# Minibinder substitutions at the Abitram interface

The target is Protein Abitram from Trichoplax, possibly a single domain of it.

Target sequence: MQRYLQFVDRYFTPLYQLNVKGKALEDHLILQHSNRICIVAVAPSHAMFQCRRKITNVDFQVTSKLNRLDNKVSGKRKRGAQMVNETSPLCHITCDDGSKYTISSCVKGKLIEINELLIENPDLLAEKPCTEGFIAVILPRKVNRDKNGDDPILGDGFLSKESYCKAIADRVSD

Starting binder: MREAIRRFEEEYRRFLRELEQEDDFDELYYKLFDIFFLFEEELEEEEDDEDDYEELEDFAIELYRRMRRALREVIRERRARQ

Folding the sequences together gives this model.
Amino acid sequence: MQRYLQFVDRYFTPLYQLNVKGKALEDHLILQHSNRICIVAVAPSHAMFQCRRKITNVDFQVTSKLNRLDNKVSGKRKRGAQMVNETSPLCHITCDDGSKYTISSCVKGKLIEINELLIENPDLLAEKPCTEGFIAVILPRKVNRDKNGDDPILGDGFLSKESYCKAIADRVSD
Amino acid sequence: MREAIRRFEEEYRRFLRELEQEDDFDELYYKLFDIFFLFEEELEEEEDDEDDYEELEDFAIELYRRMRRALREVIRERRARQ
């Protein structure tokens, strides 16, 4: 248990966004590897993991015309790769009580991968959210030439793990 | 350029061998993502020729997808044997 947390901290920086798109408790987790590769996941504090909810469906058909399963990164000119921005939906999740949630990218970039395994095994979202249950892999645009900073490709709308833990503790304010 | 391709292929083959030996699937996923980072790090060290960069990046993404597919198949097979 502790070994997994140390491994993640050693190779990835966990970054959190709370209440994404103004939706209470729709908390997202981004695992950023060295300011480049971003793994989109669901934060442990997300409403879908509360109130004994069971996740019954993960749907990558995010609009009537856009299915994230149709994402193809072609070999030559990256033709077919879908681009996302911070608010782009990646999937819709339905729970057994009828609640529905949207997972947003939180990150602007090229959609490299979505985790279609969640279609056949949605329980992975709750059981292994950072590994087998990840949502997507996103490659942000490389902007090193225009940037004079040393650091994150992501904006300043993210919480560190420490700030996240404090914010979650404040929610249970009794 | 060709050195990067060789390194990517070496990491790819090493990962495939680890799939046969490692039982901790979380460790394999973290290694998968770490290898993809190493590919991206190597891309930054290469020259900034736009055509060469794009070809190398496409190759790196293709190898990543193959490793991820192989990992998922191993997990499926081992769970089916339970």
């Amino acid at each position: 248990m502790q070994r997994y947390l140390q491994f993640v901290d050693r190779y990835f920086t966990p970054l959190y966004q709370l209440n994404v798109k103004g939706k209470a408790l729709e908390d997202h987790l981004i695992l950023q590897h060295s300011n480049r590769i971003c793994i989109v996941a669901v934060a442990p504090s997300h409403a879908m993991f509360q109130c004994r909810r069971k996740i019954t469906n993960v749907d990558f058909q995010v609009t009537s015309k856009l299915n994230r399963l149709d994402n193809k990164v072609s070999g030559k000119r990256k033709r077919g790769a879908q681009m996302v921005n911070e608010t782009s939906p990646l999937c819709h999740i339905t729970c057994d009580d009828g609640s529905k949630y949207t997972i947003s990218s939180c990150v602007k970039g090229k959609l490299i991968e979505i985790n279609e395994l969640l279609i056949e095994n949605p329980d992975l979202l709750a059981e292994k959210p950072c590994t087998e249950g990840f949502i997507a892999v996103i490659l942000p645009r490389k902007v090193n030439r225009d940037k004079n900073g040393d650091d994150p490709i992501l904006g300043d709308g993210f919480l560190s793990k420490e700030s996240y833990c404090k914010a979650i503790a404040d929610r249970v304010s009794d | 350029m060709r050195e990067a391709i060789r390194r990517f292929e070496e990491e790819y083959r090493r990962f495939l061998r680890e799939l046969e030996q490692e039982d901790d699937f979380d460790e394999l996923y973290y290694k998968l993502f770490d290898i993809f980072f190493l590919f991206e790090e190597e891309l930054e060290e290469e020259e900034d020729d736009e055509d060469d960069y794009e070809e190398l990046e496409d190759f790196a993404i293709e190898l990543y997808r193959r490793m991820r597919r192989a990992l998922r198949e191993v997990i499926r097979e081992r769970r089916a044997r339970q």

All structures and binding effects here are computed predictions, and experiments might show otherwise.

## Contacts on helices 2 and 3

The first design combines Glu40Asp and Arg68Gln. Glu40, on binder helix 2, lies against target Leu139, while Arg68, on helix 3, forms salt bridges with target Glu113 and Glu116. The pair weakens predicted binding and is dropped. No reliable pose emerges. Losing a positive charge beside two glutamates is a plausible cause, though the shorter Asp40 may contribute.

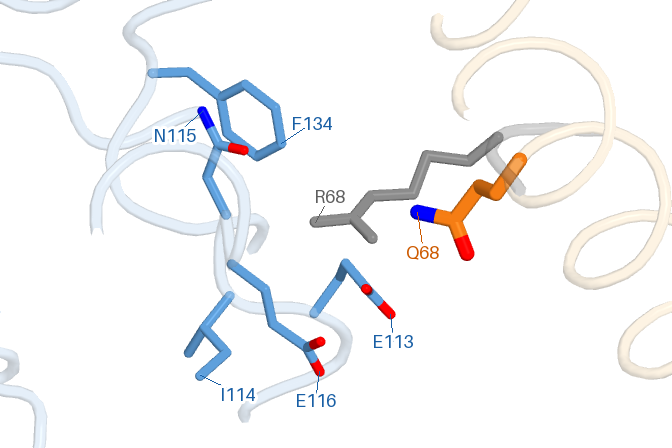
Arg68Gln near target Glu113 and Glu116, with the old side chain gray, the new one orange and target residues blue. Dashes in these pictures mark polar contacts in a single prediction; the text goes by what most predictions agree on, which may be fewer bonds.

Ile75Thr changes a helix 3 residue resting on target Glu132. Modeling suggests that the binder loses affinity, so the parent stays. The placement is uncertain, but smaller, polar threonine may cover the glutamate's carbon chain less well.

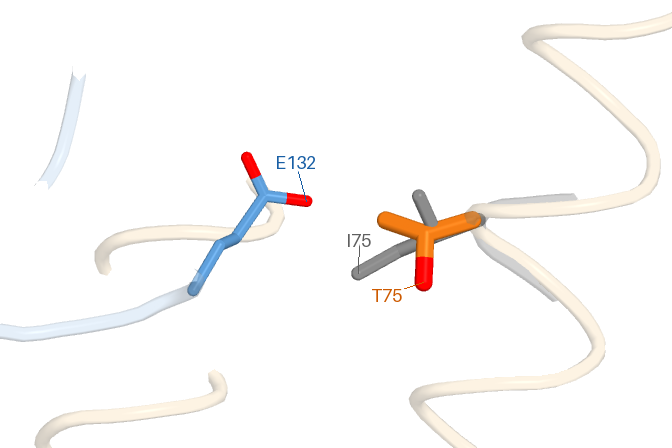
Ile75Thr beside target Glu132, with the variant laid onto the parent's pose.

## Along helix 2

Asp34Gln and Glu44Gln neutralize two helix 2 acids. Asp34 touches target Tyr11 and hydrogen-bonds to His33; Glu44 pairs with target Arg36 and touches Lys142. Swapping them in should leave an about equally good binder, and neither is kept. Only their Tyr11 contact survives, but the binder shifts and finds other packing, which may compensate.

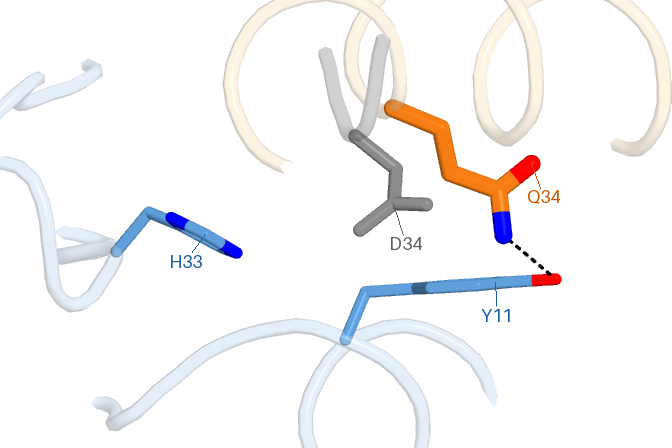
Asp34Gln with target Tyr11 and His33.

Asp34Asn revisits the position facing target Tyr11 and His33, alongside Glu54Ile, where helix 3 grazes target Lys76. No real effect on affinity is expected, and the parent stands. Asn34 retains both contacts and adds target Phe7, while Ile54 has no lasting partner. Position 34 apparently does not need a charge.

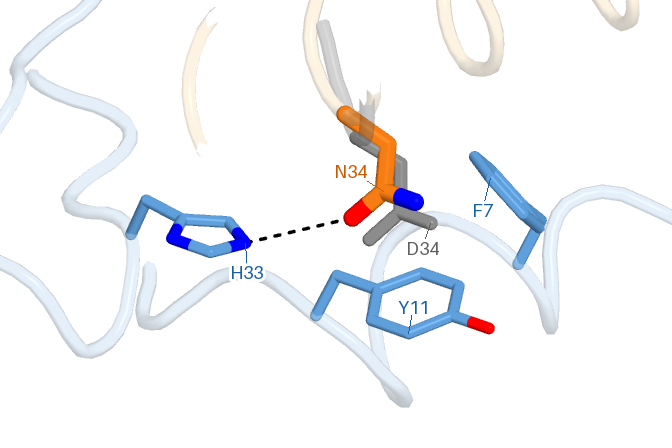
Asp34Asn with target Phe7, Tyr11 and His33.

Next come Asp26His and Glu44Leu. Asp26, early in helix 2, pairs with target Lys128 and hydrogen-bonds to Thr131; Glu44 pairs with target Arg36. This is likely a setback and is discarded. The model cannot place the binder with confidence. Two salt bridges are removed at once, so neither substitution can be singled out.

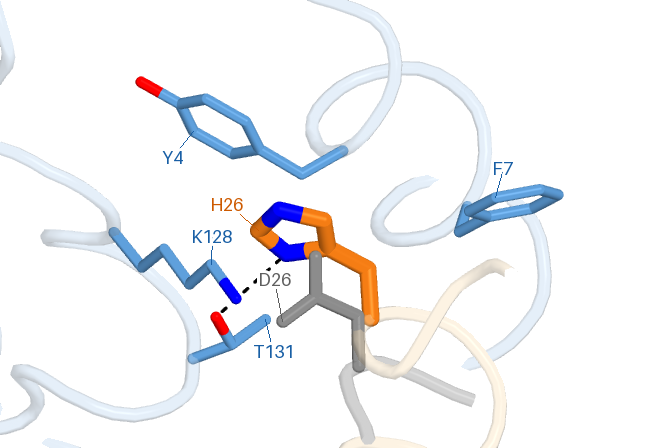
Asp26His near target Lys128 and Thr131.

Tyr29Arg replaces a helix 2 ring lying on target Thr131 and Glu132, and Arg68Tyr replaces the partner of target Glu113 and Glu116. Together they weaken predicted binding, leaving the parent in place. Again there is no dependable pose. Both designs lacking Arg68 fare worse, which suggests its charge matters, although each carries a second substitution.

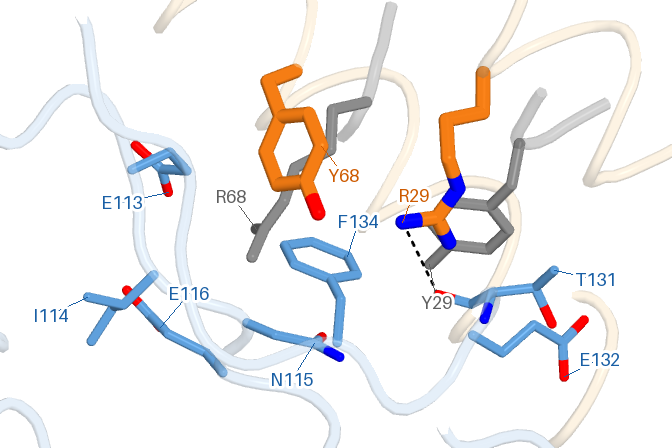
Arg68Tyr and Tyr29Arg with target Glu113, Glu116, Thr131 and Glu132.

## The middle of helix 2

Phe37Ala removes a ring that sits against target His33, Ser34 and Ile37. In the model, the binder gains a great deal of affinity, and this design becomes the parent. Ala37 still touches His33 and Ile37. Binder Glu41 now reaches target Asn35, and binder Tyr64 hydrogen-bonds to target Glu113. The ring probably kept the helices from seating well against the target.

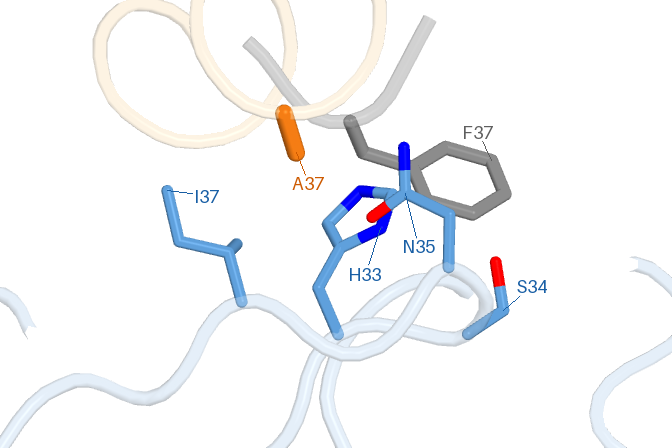
Phe37Ala with target His33, Ser34 and Ile37.

Asp34Ser and Glu40Val follow. In this parent, Asp34 contacts target Tyr11 and His33, and Glu40 pairs with target Lys78. The swap should make a stronger binder, and both substitutions carry forward. Ser34 keeps the hydrogen bond to His33, and Val40 nestles against target Arg36, Ile37 and Leu139. Binder Glu57 also gains a salt bridge to target Lys110. Valine plausibly suits this largely hydrophobic patch better than an acid, though its effect is not isolated.

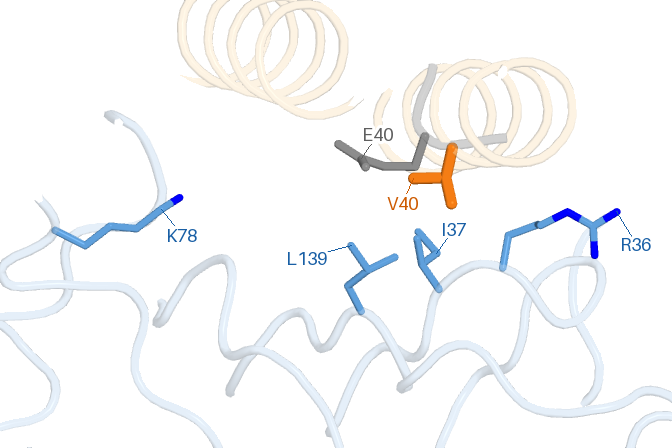
Glu40Val with target Arg36, Ile37, Lys78 and Leu139.

## Helix 2 and its flanking loops

Glu27Arg changes a residue touching target Phe7, and Tyr29Thr shrinks the ring on target Thr131 and Glu132. The expected effect on affinity is beneficial, making this the new parent. Arg27 has no persistent contact, but Thr29 meets target Phe134, and binder Ile61 and Tyr64 settle onto target Ile112. Reduced bulk at 29 may allow a closer fit, though either substitution could be responsible.

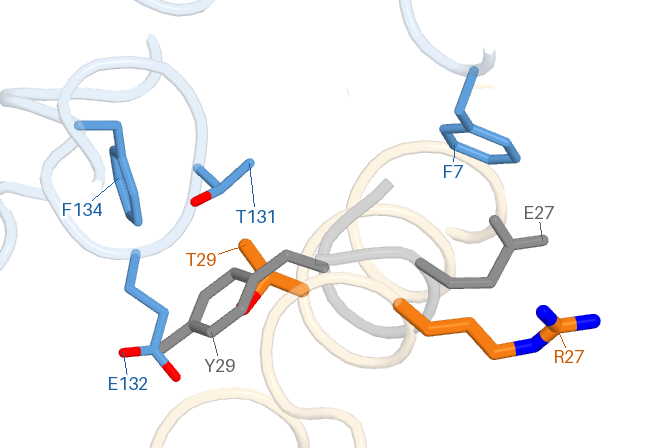
Tyr29Thr and Glu27Arg with target Phe7, Thr131, Glu132 and Phe134.

Asp24Tyr alters a loop residue with no regular target contact, while Asp26Gln alters the partner of target Lys128 and Thr131. The pair is likely a major setback and is not kept. Tyr24 finds no partner. Gln26 touches Thr131 and bonds through its backbone to target Glu132, but the Lys128 salt bridge and Thr131 hydrogen bond vanish. Binder Val40 also leaves target Leu139. The longer glutamine may disturb the seating, although Tyr24 cannot be excluded.

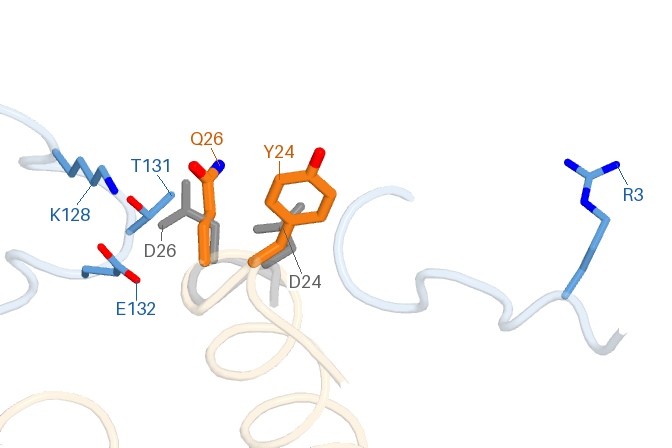
Asp26Gln and Asp24Tyr with target Lys128, Thr131 and Glu132.

Phe33Tyr adds a hydroxyl to the ring set among target Phe12, Ile39, Phe134 and Val137. It comes with Glu47Thr, in a loop that brushes target Lys142. Predicted binding is essentially unchanged, so the parent remains. Thr47 makes no stable contact, and Tyr33 trades Phe134 and Val137 for target His33. As the pose shifts, binder Asp26 leaves target Lys128 and Thr131 for Arg3 and Phe7, so gains may offset losses.

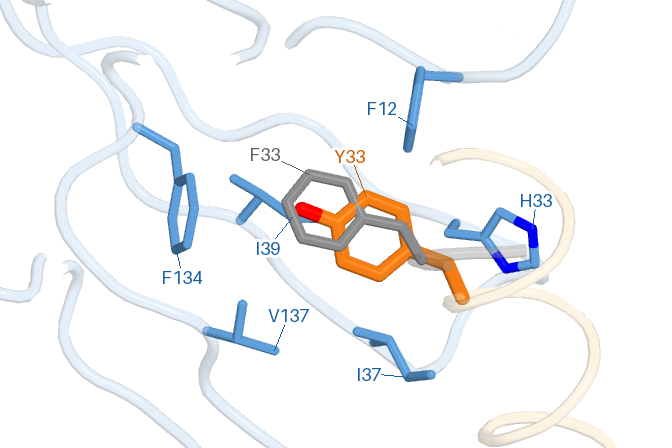
Phe33Tyr among target Phe12, His33, Ile39, Phe134 and Val137.

Ala37Tyr puts a ring on the position facing target His33 and Ile37. Modeling suggests a large loss of affinity, and alanine stays. Tyr37 adds contacts with target Ser34 and Arg36, including a hydrogen bond to Ser34, yet binder Val40 loses target Leu139. Both aromatic residues do far worse than alanine here, which points to crowding. More local contacts need not mean a better overall fit.

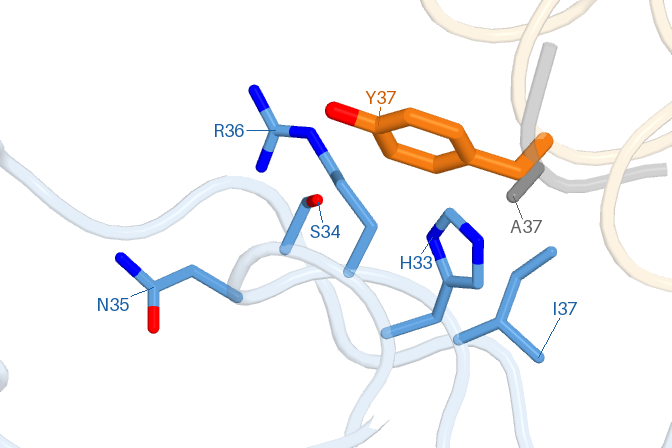
Ala37Tyr with target His33, Ser34, Arg36 and Ile37.

## Helix 3 and the start of helix 2

Asp51Glu and Arg65Gln both lie on helix 3. Asp51 has no consistent partner, whereas Arg65 touches target Val73 and hydrogen-bonds to the backbone of Asn71 and Ile112. The swap should leave a comparable binder and is not adopted. Glu51 stays free, and Gln65 keeps the Val73 and Ile112 contacts in a shifted pose. A neutral hydrogen-bond donor seems adequate here.

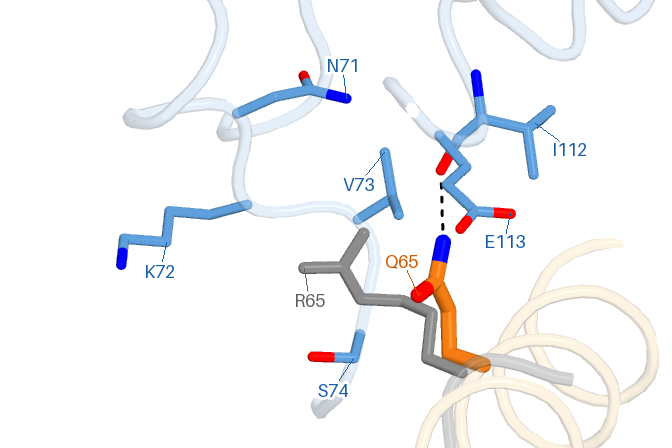
Arg65Gln with target Asn71, Val73 and Ile112.

Asp58Ser changes a helix 3 residue that only skims target Gly75 and Lys76. Little effect on affinity is expected, and the parent is retained. Ser58 just grazes target Lys78, so neither side chain seems to contribute much.

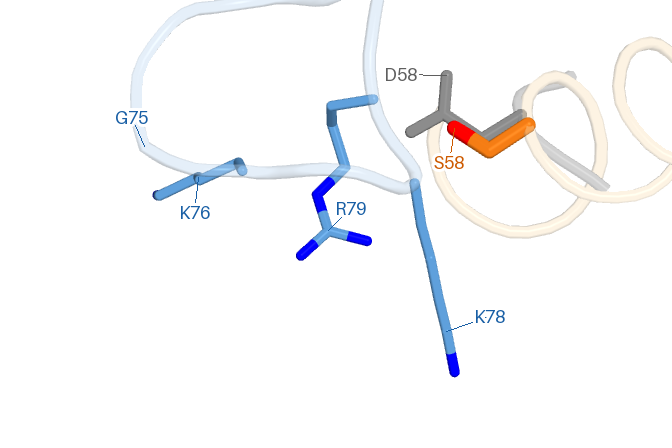
Asp58Ser near target Gly75, Lys76 and Lys78.

Asp26Ser and Tyr30Thr shrink two helix 2 residues. Asp26 bonds to target Lys128 and Thr131 but sits near the like-charged Glu132. Tyr30 lies on target Phe7, Val8 and Thr131 and hydrogen-bonds to the Cys130 backbone. The pair is likely an improvement and is kept. Ser26 hydrogen-bonds to both Thr131 and Glu132, Thr30 touches only Thr131, and binder Arg76 gains a salt bridge to target Glu116. Relief of charge repulsion and bulk may outweigh the lost contacts. Neutrality alone seems insufficient, given the His26 and Gln26 designs.

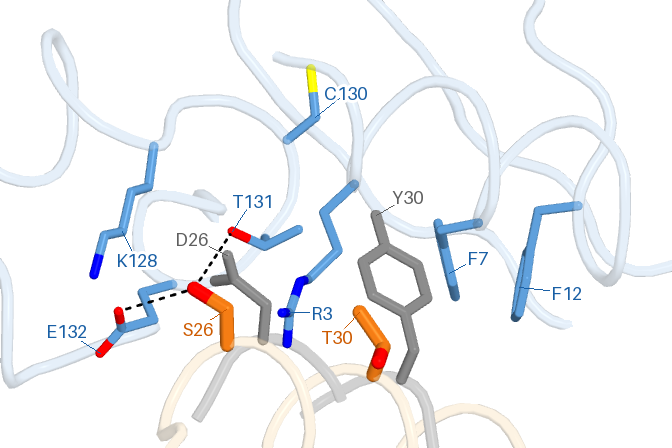
Asp26Ser and Tyr30Thr with target Phe7, Lys128, Thr131 and Glu132.

## The whole interface

The best design carries Asp26Ser, Glu27Arg, Tyr29Thr, Tyr30Thr, Asp34Ser, Phe37Ala and Glu40Val. It is predicted to bind far better than the starting binder, with a confidently modeled interface.

Final binder: MREAIRRFEEEYRRFLRELEQEDDFSRLTTKLFSIFALFVEELEEEEDDEDDYEELEDFAIELYRRMRRALREVIRERRARQ

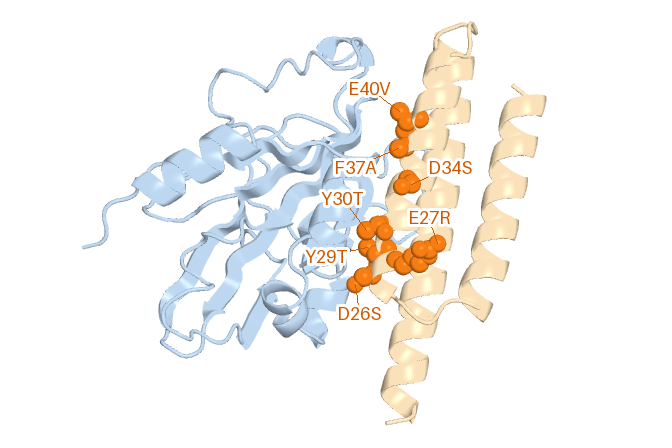
The final complex, with the target pale blue, the binder pale orange and side chains that differ from the start as orange spheres.

On binder helix 2, the predictions favor a hydrophobic center flanked by small side chains. Phe33 fills the patch formed by target Phe12, Ile39, Phe134 and Val137, while Phe36 and Val40 cover target Ile37 and its neighbors. Alanine at 37 has the clearest support. Small polar residues suit 26, 29 and 30, facing target Thr131, Glu132 and Phe134, though that evidence comes from paired substitutions.

On helix 3, the models favor positive charge: binder Arg68, Arg72 and Arg76 meet target Glu113, Glu116 and Glu120, with Ile61 and Tyr64 packed on target Ile112. Binder Glu44 and Glu57 complement target Arg36 and Lys110. Positions 34, 58 and 65 appear tolerant.

Above all, the predictions argue against aromatic bulk at 37. They also disfavor threonine at 75 and, less certainly, larger residues at 26 or the loss of Arg68.